The starting design is a 92-residue minibinder, modelled against a ubiquitin Mut7-C domain-containing protein from Sporomusaceae.

Target sequence: MVIEVRLFAELKKYAPSSTSGVLAVDVSESILVKELLEELEILESEVGSIKVNGHACDVRYALDDGDRIDLLPTKNN

Starting design: QQRQREEEEERELIREFAEVARRIERNGSGVEIILPRRFPRRSRQNAGAAVRRFARFARIAERSGDESPDIQQAIRVLRRLIRVFRRRLRQQ

Backbone model:
Amino acid sequence: MVIEVRLFAELKKYAPSSTSGVLAVDVSESILVKELLEELEILESEVGSIKVNGHACDVRYALDDGDRIDLLPTKNN
Amino acid sequence: QQRQREEEEERELIREFAEVARRIERNGSGVEIILPRRFPRRSRQNAGAAVRRFARFARIAERSGDESPDIQQAIRVLRRLIRVFRRRLRQQ
């Protein structure tokens, strides 16, 4: 299945070949957000919020074909 | 004969798309395309799934607004893949 991943701010370091922070990823069916982060080698501890199709989710959310996921970093205060 | 030529065309276009994705990874662009190692085999198994897959890649690349040569090439190859697999669907 194909997932659109949008990396924000500091998380763009995980997509150095993408100037916009956007990845188009072909992955196995029925994977969790947590598993997608593992495939992309993104540290879960650096992710502050997750939205799938505009709705807040956590790492246990099961992704569907064509989902758009937004990953925002943890805030540094 | 005809089906055999069509299957060869499918394989060639899939290889071309994978090559473009690798060039984007090396050279950079507005969008990075990440494919599994077994992408060529998996993409040919179901024509309906292939059409949806390539259409999703094309939409993401088009929405990026990136005019780089590699992204434009990816869009061209994806559009050809969509047509080829749609033709295969009509033959089922």

Every structure and every effect on binding described here is computed, not measured.

The binder's strand pairs with a target strand, its Glu32 and Ile34 forming backbone hydrogen bonds with target Val22, Ala24 and Asp26. The preceding binder loop meets the target loop from Ser17 to Ser20. The binder's third helix lays Phe57 over target Val2, Ala24 and Asp26, while its arginines pair with target Glu4, Asp26 and Asp65.

The first variant carries p.Glu32Gln + p.Arg56Asn, and the predicted outcome is improved binding. Binder Gln32 keeps the strand pairing and adds a hydrogen bond to the backbone of target Ser17. On the third helix, Asn56 replaces a salt bridge to target Asp65 with a hydrogen bond, and binder Arg52 takes over the bridge. Either substitution could be responsible, and both enter the working design.

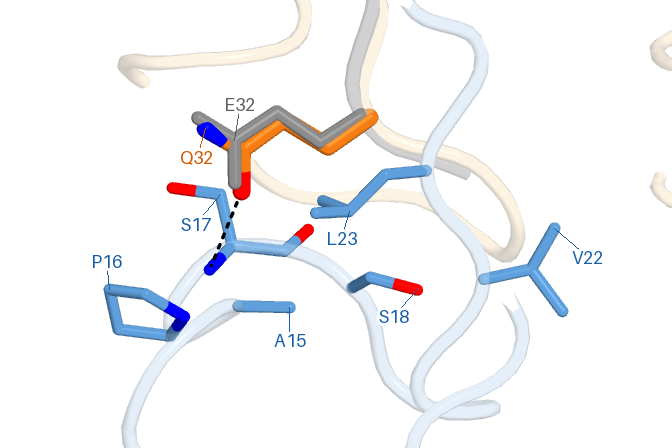
Binder p.Glu32Gln near target Ser17 and Leu23, with the old side chain gray, the new one orange and target residues blue. The close-ups each come from a single predicted structure, whose polar contacts are dashed; only those that persist from model to model count as bonds in the text.

With p.Glu25Asp + p.Gln32Met, the binder is expected to bind less tightly. Asp25, in its first helix, preserves a backbone bond to target Ser17. Met32 rests against target Ala15 and Leu23 but lacks the amide that bonded to Ser17, a plausible cost. Neither is kept.

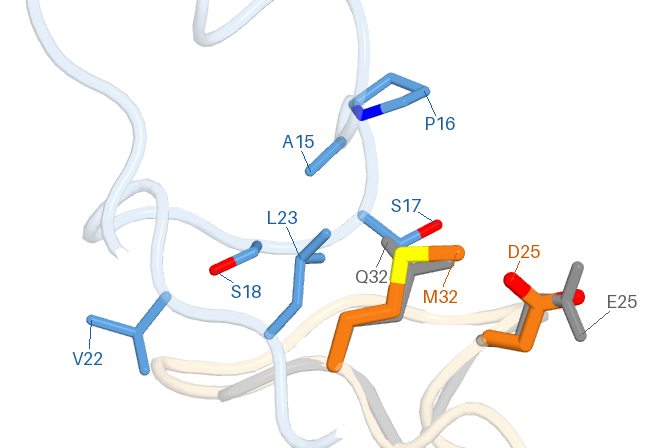
Binder p.Glu25Asp + p.Gln32Met near target Ala15, Ser17 and Leu23.

Next comes p.Ile33Trp, predicted to be far looser than the working design. This strand position goes from grazing target Ala24 to lying against it, while binder Phe39 loses contact with target Asp26. The bulky ring may disturb neighboring packing, and isoleucine stays.

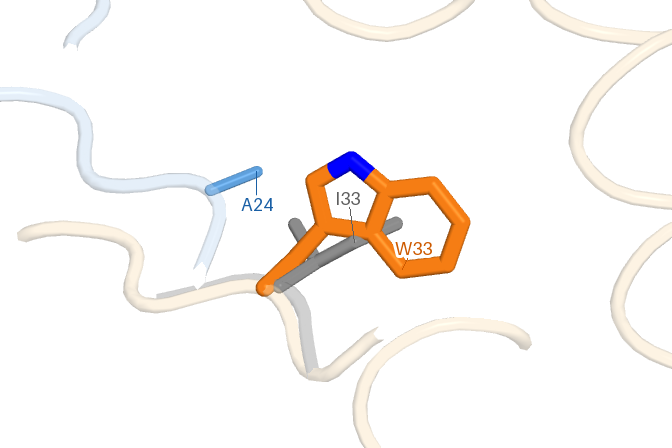
Binder p.Ile33Trp beside target Ala24.

Carrying p.Gly28Pro, the binder is predicted to bind better. The loop glycine only brushed target Ser17; proline settles against it, and binder Gln32 gains contact with target Ser18. Proline restricts the backbone and may hold this loop in a suitable shape. It joins the working design.

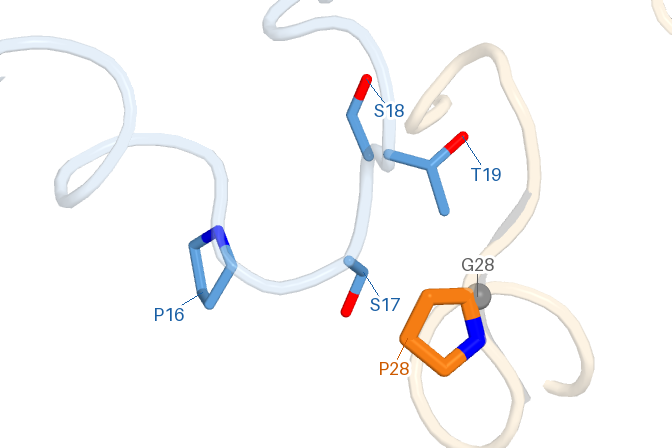
Binder p.Gly28Pro beside target Pro16 to Thr19.

With p.Leu35Glu + p.Phe39Tyr, modelled binding goes down. Binder loop position 35 remains marginal to target Asp26, and position 39, in the second helix, loses its faint contact there. A new carboxylate near an aspartate may be unfavorable, though the substitutions cannot be separated. Both are dropped.

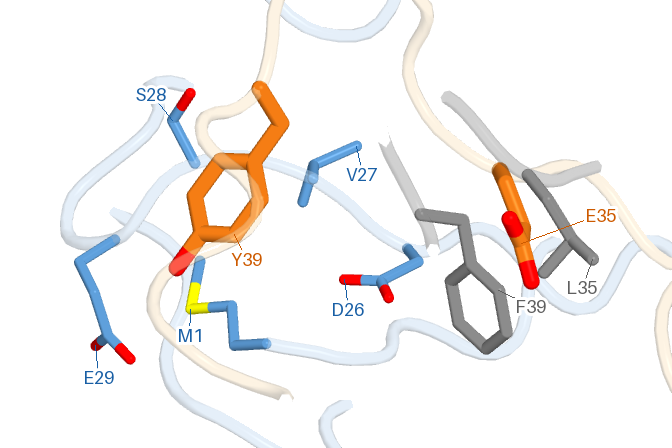
Binder p.Leu35Glu + p.Phe39Tyr near target Asp26 to Glu29, with the old binder overlaid on the new pose.

The variant carrying p.Pro36Ser + p.Ala61Leu is predicted to match the working design. In the binder loop, Ser36 exchanges proline's packing against target Asp26 for hydrogen bonds, while helical position 61 stays off the interface. Binder Arg53 gains contact with target Met1, and binder Arg59 loses its bond to target Gly66. These trades may cancel, and the working design stands.

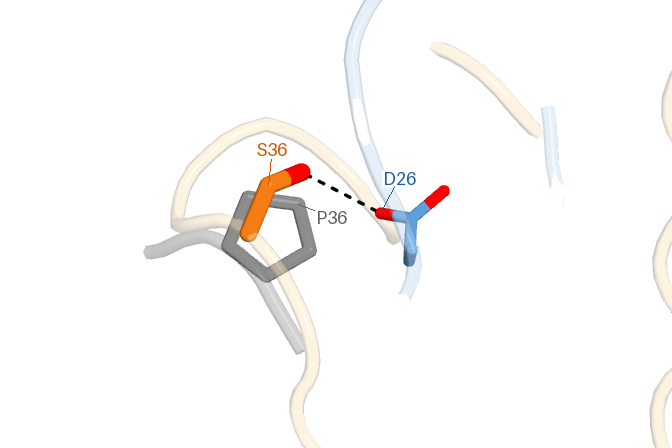
Binder p.Pro36Ser beside target Asp26.

The binder next receives p.Gln32Glu + p.Gln73Glu, and the computed outcome is a large decline. Glu32 retains glutamine's contacts, and position 73, in the fourth helix, has no lasting contact in either form, so contacts do not explain the result. Added negative charge may suit this acidic target poorly. Neither is retained.

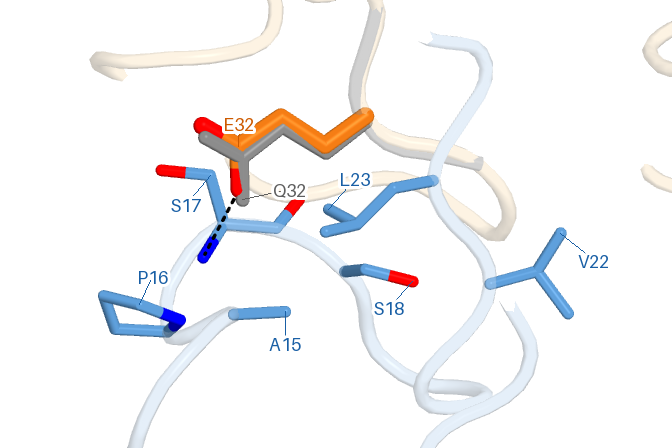
Binder p.Gln32Glu near target Ser17, Ser18 and Leu23.

With p.Ile33Val + p.Ala61Leu, the binder is expected to bind less tightly. Its Val33 still skims target Ala24 and its Leu61 stays off the target, but its Gln32 loses contact with target Ser18. Since Leu61 appeared earlier in a neutral pair, the smaller strand residue is the likelier cause. Both are discarded.

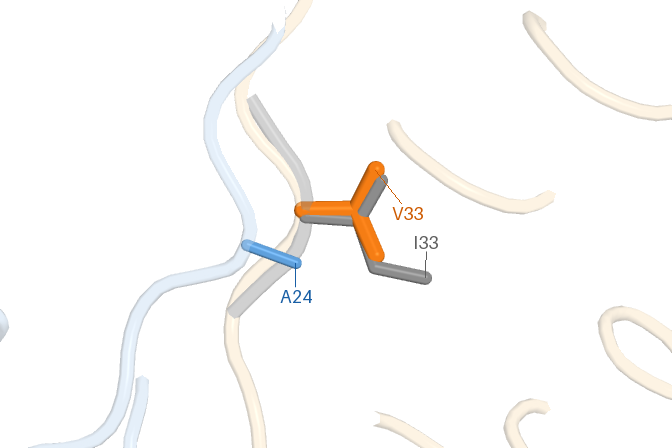
Binder p.Ile33Val beside target Ala24.

Next is p.Gly30Trp + p.Ile34Leu, predicted to be much looser. Binder Trp30 keeps its backbone bonds and adds packing against target Ser20 and Val22, while Leu34 reproduces isoleucine's contacts. However, binder Pro28 parts from target Ser17, suggesting that the loop is disturbed despite the added contact. The pair is set aside.

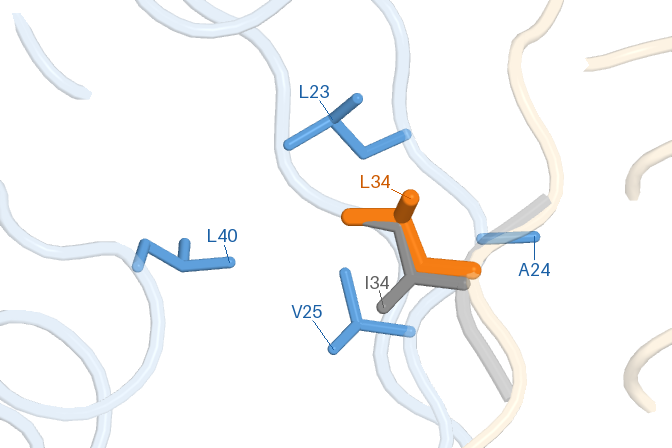
Binder p.Ile34Leu near target Leu23, Val25 and Leu40.

Carrying p.Pro36Ser alone, the binder is modelled to bind like the working design. Serine again hydrogen-bonds to target Asp26, while binder Arg53 gives up its salt bridge there and meets target Met1. One polar partner seems to replace another without net benefit, and proline stays.

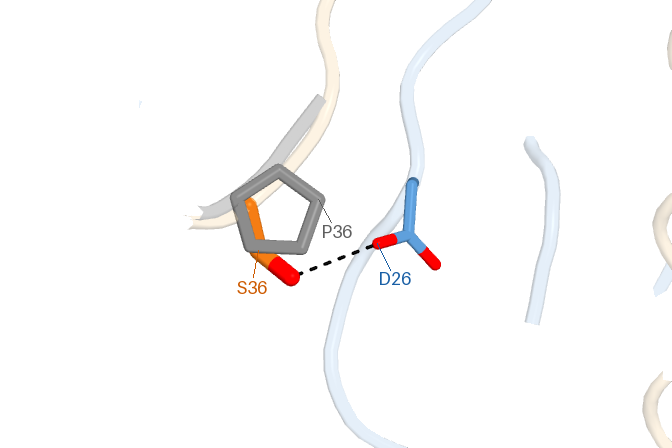
Binder p.Pro36Ser next to target Asp26.

With p.Asn27Gln, predicted binding falls. Neither amide at this binder loop position holds a contact with the target, so the interface offers no explanation. Asparagine, which may better support the loop's shape, remains.

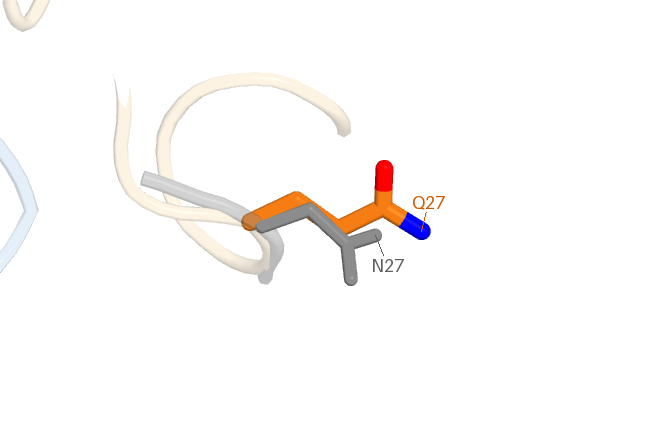
Binder p.Asn27Gln, with no target residue close enough to draw.

The variant with p.Ala18Ile + p.Gln32Glu is expected to underperform the working design by a wide margin. Binder position 18, in the first helix, stays off the target, and Glu32 again preserves the existing contacts. Two steep declines now share Glu32, which points toward its charge, although neither isolates it. The working design is unchanged.

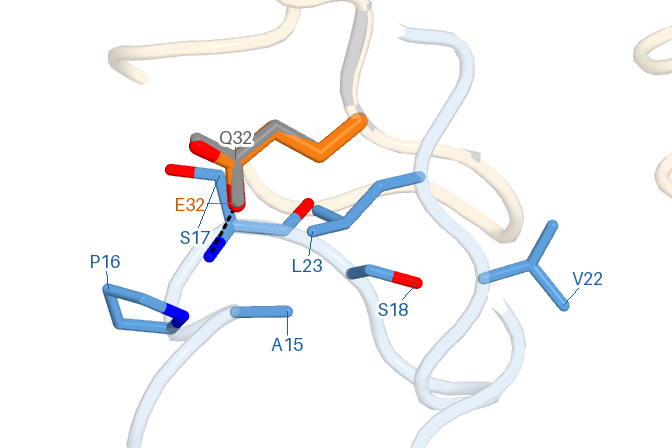
Binder p.Gln32Glu beside target Ser17, Val22 and Leu23.

The substitution p.Ile24Glu is made, and the predicted outcome is a steep decline. Both side chains at this first-helix position scarcely reach target Ser17, but binder Gln32 loses contact with target Ser18. Replacing a hydrophobic residue with a charged one may undermine the packing behind the binding loop. Isoleucine is retained.

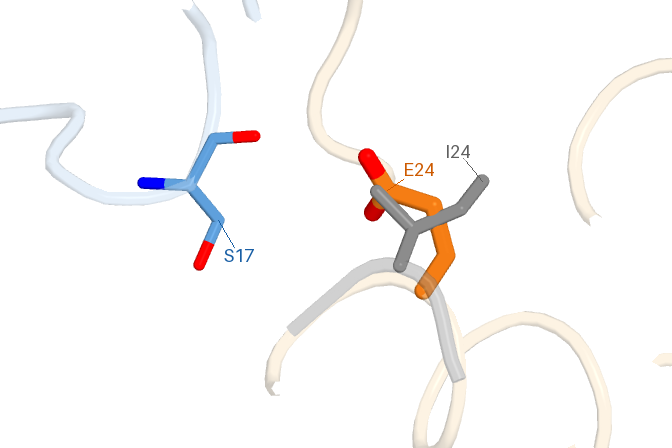
Binder p.Ile24Glu near target Ser17.

With p.Phe57Met, the binder is expected to bind far less tightly. Methionine still reaches target Val2 and Asp26 but misses Ala24. Although binder Val31 gains target Leu23, binder Gly30 and Gln32 lose target Ser18, and binder Arg59 loses target Gly66. The broad, rigid ring probably seats the helix in a way a flexible chain cannot. Phenylalanine stays.

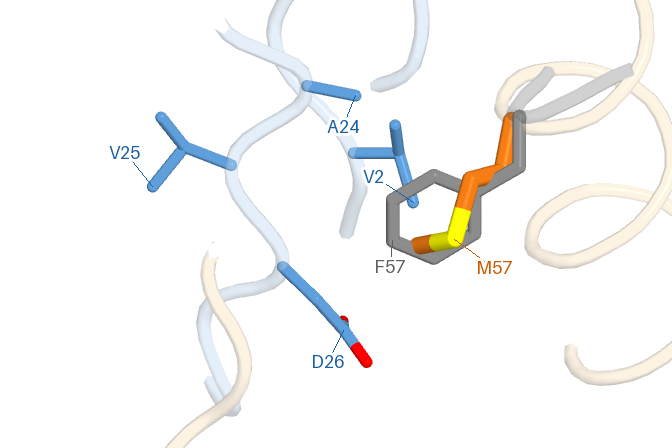
Binder p.Phe57Met over target Val2, Ala24 and Asp26.

The next variant carries p.Arg3Asn, predicted to be indistinguishable from the working design. This position lies near the start of the binder's first helix, where neither side chain keeps in touch with the target, which probably explains why losing the charge matters little. Arginine stays.

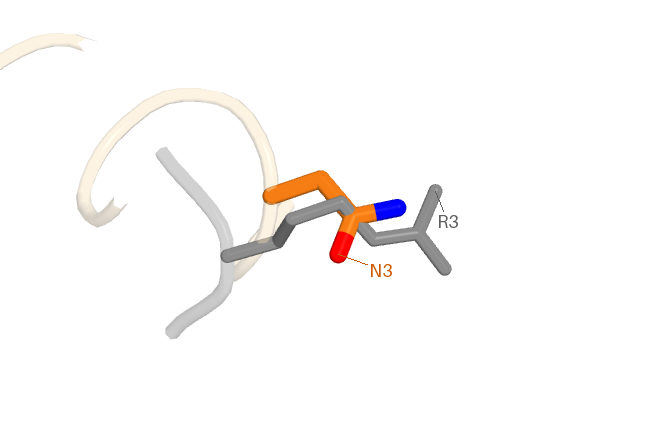
Binder p.Arg3Asn, with no target residue near enough to show.

Then comes p.Ser29Leu + p.Leu35Lys, computed to be far looser. Binder Ser29 had made backbone bonds with target Ser17 and Thr19, whereas Leu35 lay at the fringe of target Asp26. The variant cannot be placed reliably on the target, so its contacts and the cause remain unknown. It is not carried forward.

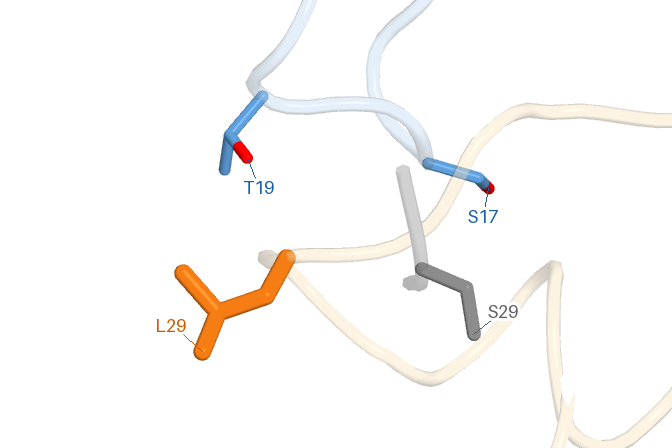
Binder p.Ser29Leu with target Ser17 and Thr19.

Carrying p.Ile24Gln + p.Arg52Gln, the binder is predicted to bind worse. Its backbone bond to target Ser17 shifts from Glu25 to Gln24, and neutral Gln52 cannot maintain the salt bridge to target Asp65. Losing either that charge pair or the hydrophobic isoleucine could matter, and neither substitution is kept.

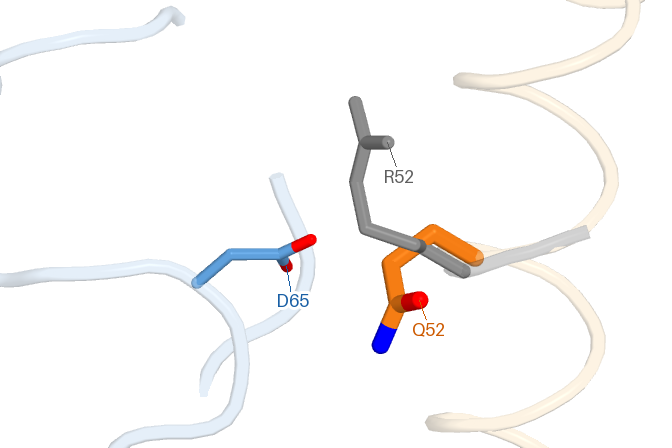
Binder p.Arg52Gln near target Asp65.

With p.Glu25Gln + p.Ile34Ala, modelled binding drops sharply. Both binder positions keep their backbone bonds, but Ala34 retains packing only with target Val25, losing Leu23. Bonds from binder Gly30 to target Ser18 and binder Arg59 to target Gly66 also disappear. Reduced hydrophobic cover is a plausible cause, though Gln25 may contribute. Both are dropped.

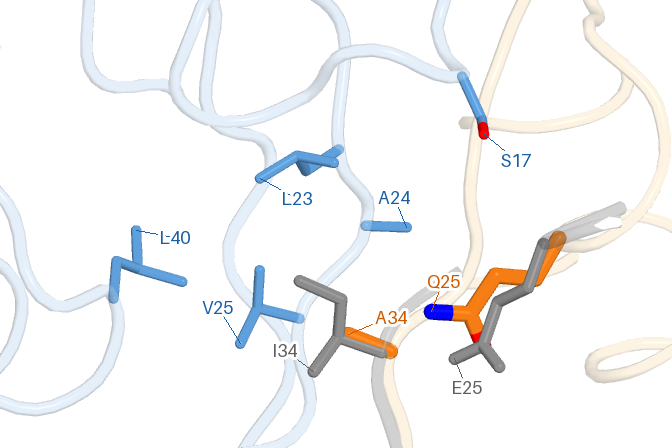
Binder p.Glu25Gln + p.Ile34Ala near target Ser17, Leu23 and Val25.

The best design overall carries p.Gly28Pro + p.Glu32Gln + p.Arg56Asn. It has a confidently modelled interface and is predicted to bind far better than the start.

Final design: QQRQREEEEERELIREFAEVARRIERNPSGVQIILPRRFPRRSRQNAGAAVRRFANFARIAERSGDESPDIQQAIRVLRRLIRVFRRRLRQQ

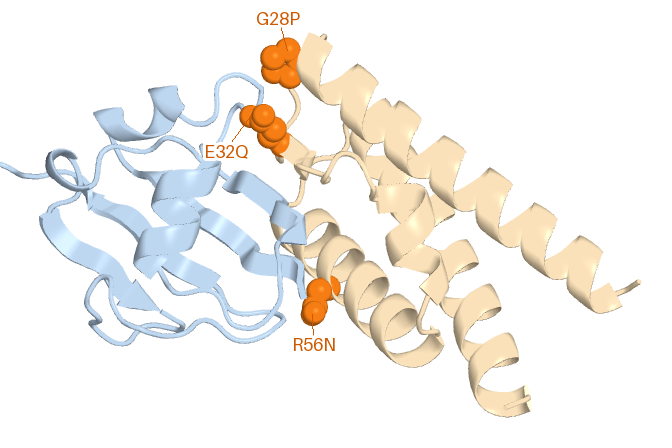
The final complex, with the target pale blue, the binder pale orange and side chains that differ from the start as orange spheres.

For this target, the predictions favor a binder that pairs with the strand from target Val22 to Asp26 and covers it with substantial hydrophobic side chains, here Ile34 and the aromatic Phe57. Against the target loop around Ser17, they favor proline at binder position 28 and a neutral amide at 32, with the small Ser29 and Gly30 supplying backbone bonds. The target's Asp65, Asp26 and Glu4 are met by binder Arg52, Arg53 and Arg63, with Asn56 adding a hydrogen bond. Binder position 36 accepts proline or serine. The predictions argue against adding acidic residues, especially at binder positions 24 and 32, against shrinking the hydrophobic anchors and, less certainly, against bulky residues at 29 and 30. They also favor preserving binder Ile24, Asn27 and Ile33, which appear to support the interface while making little or no contact with the target.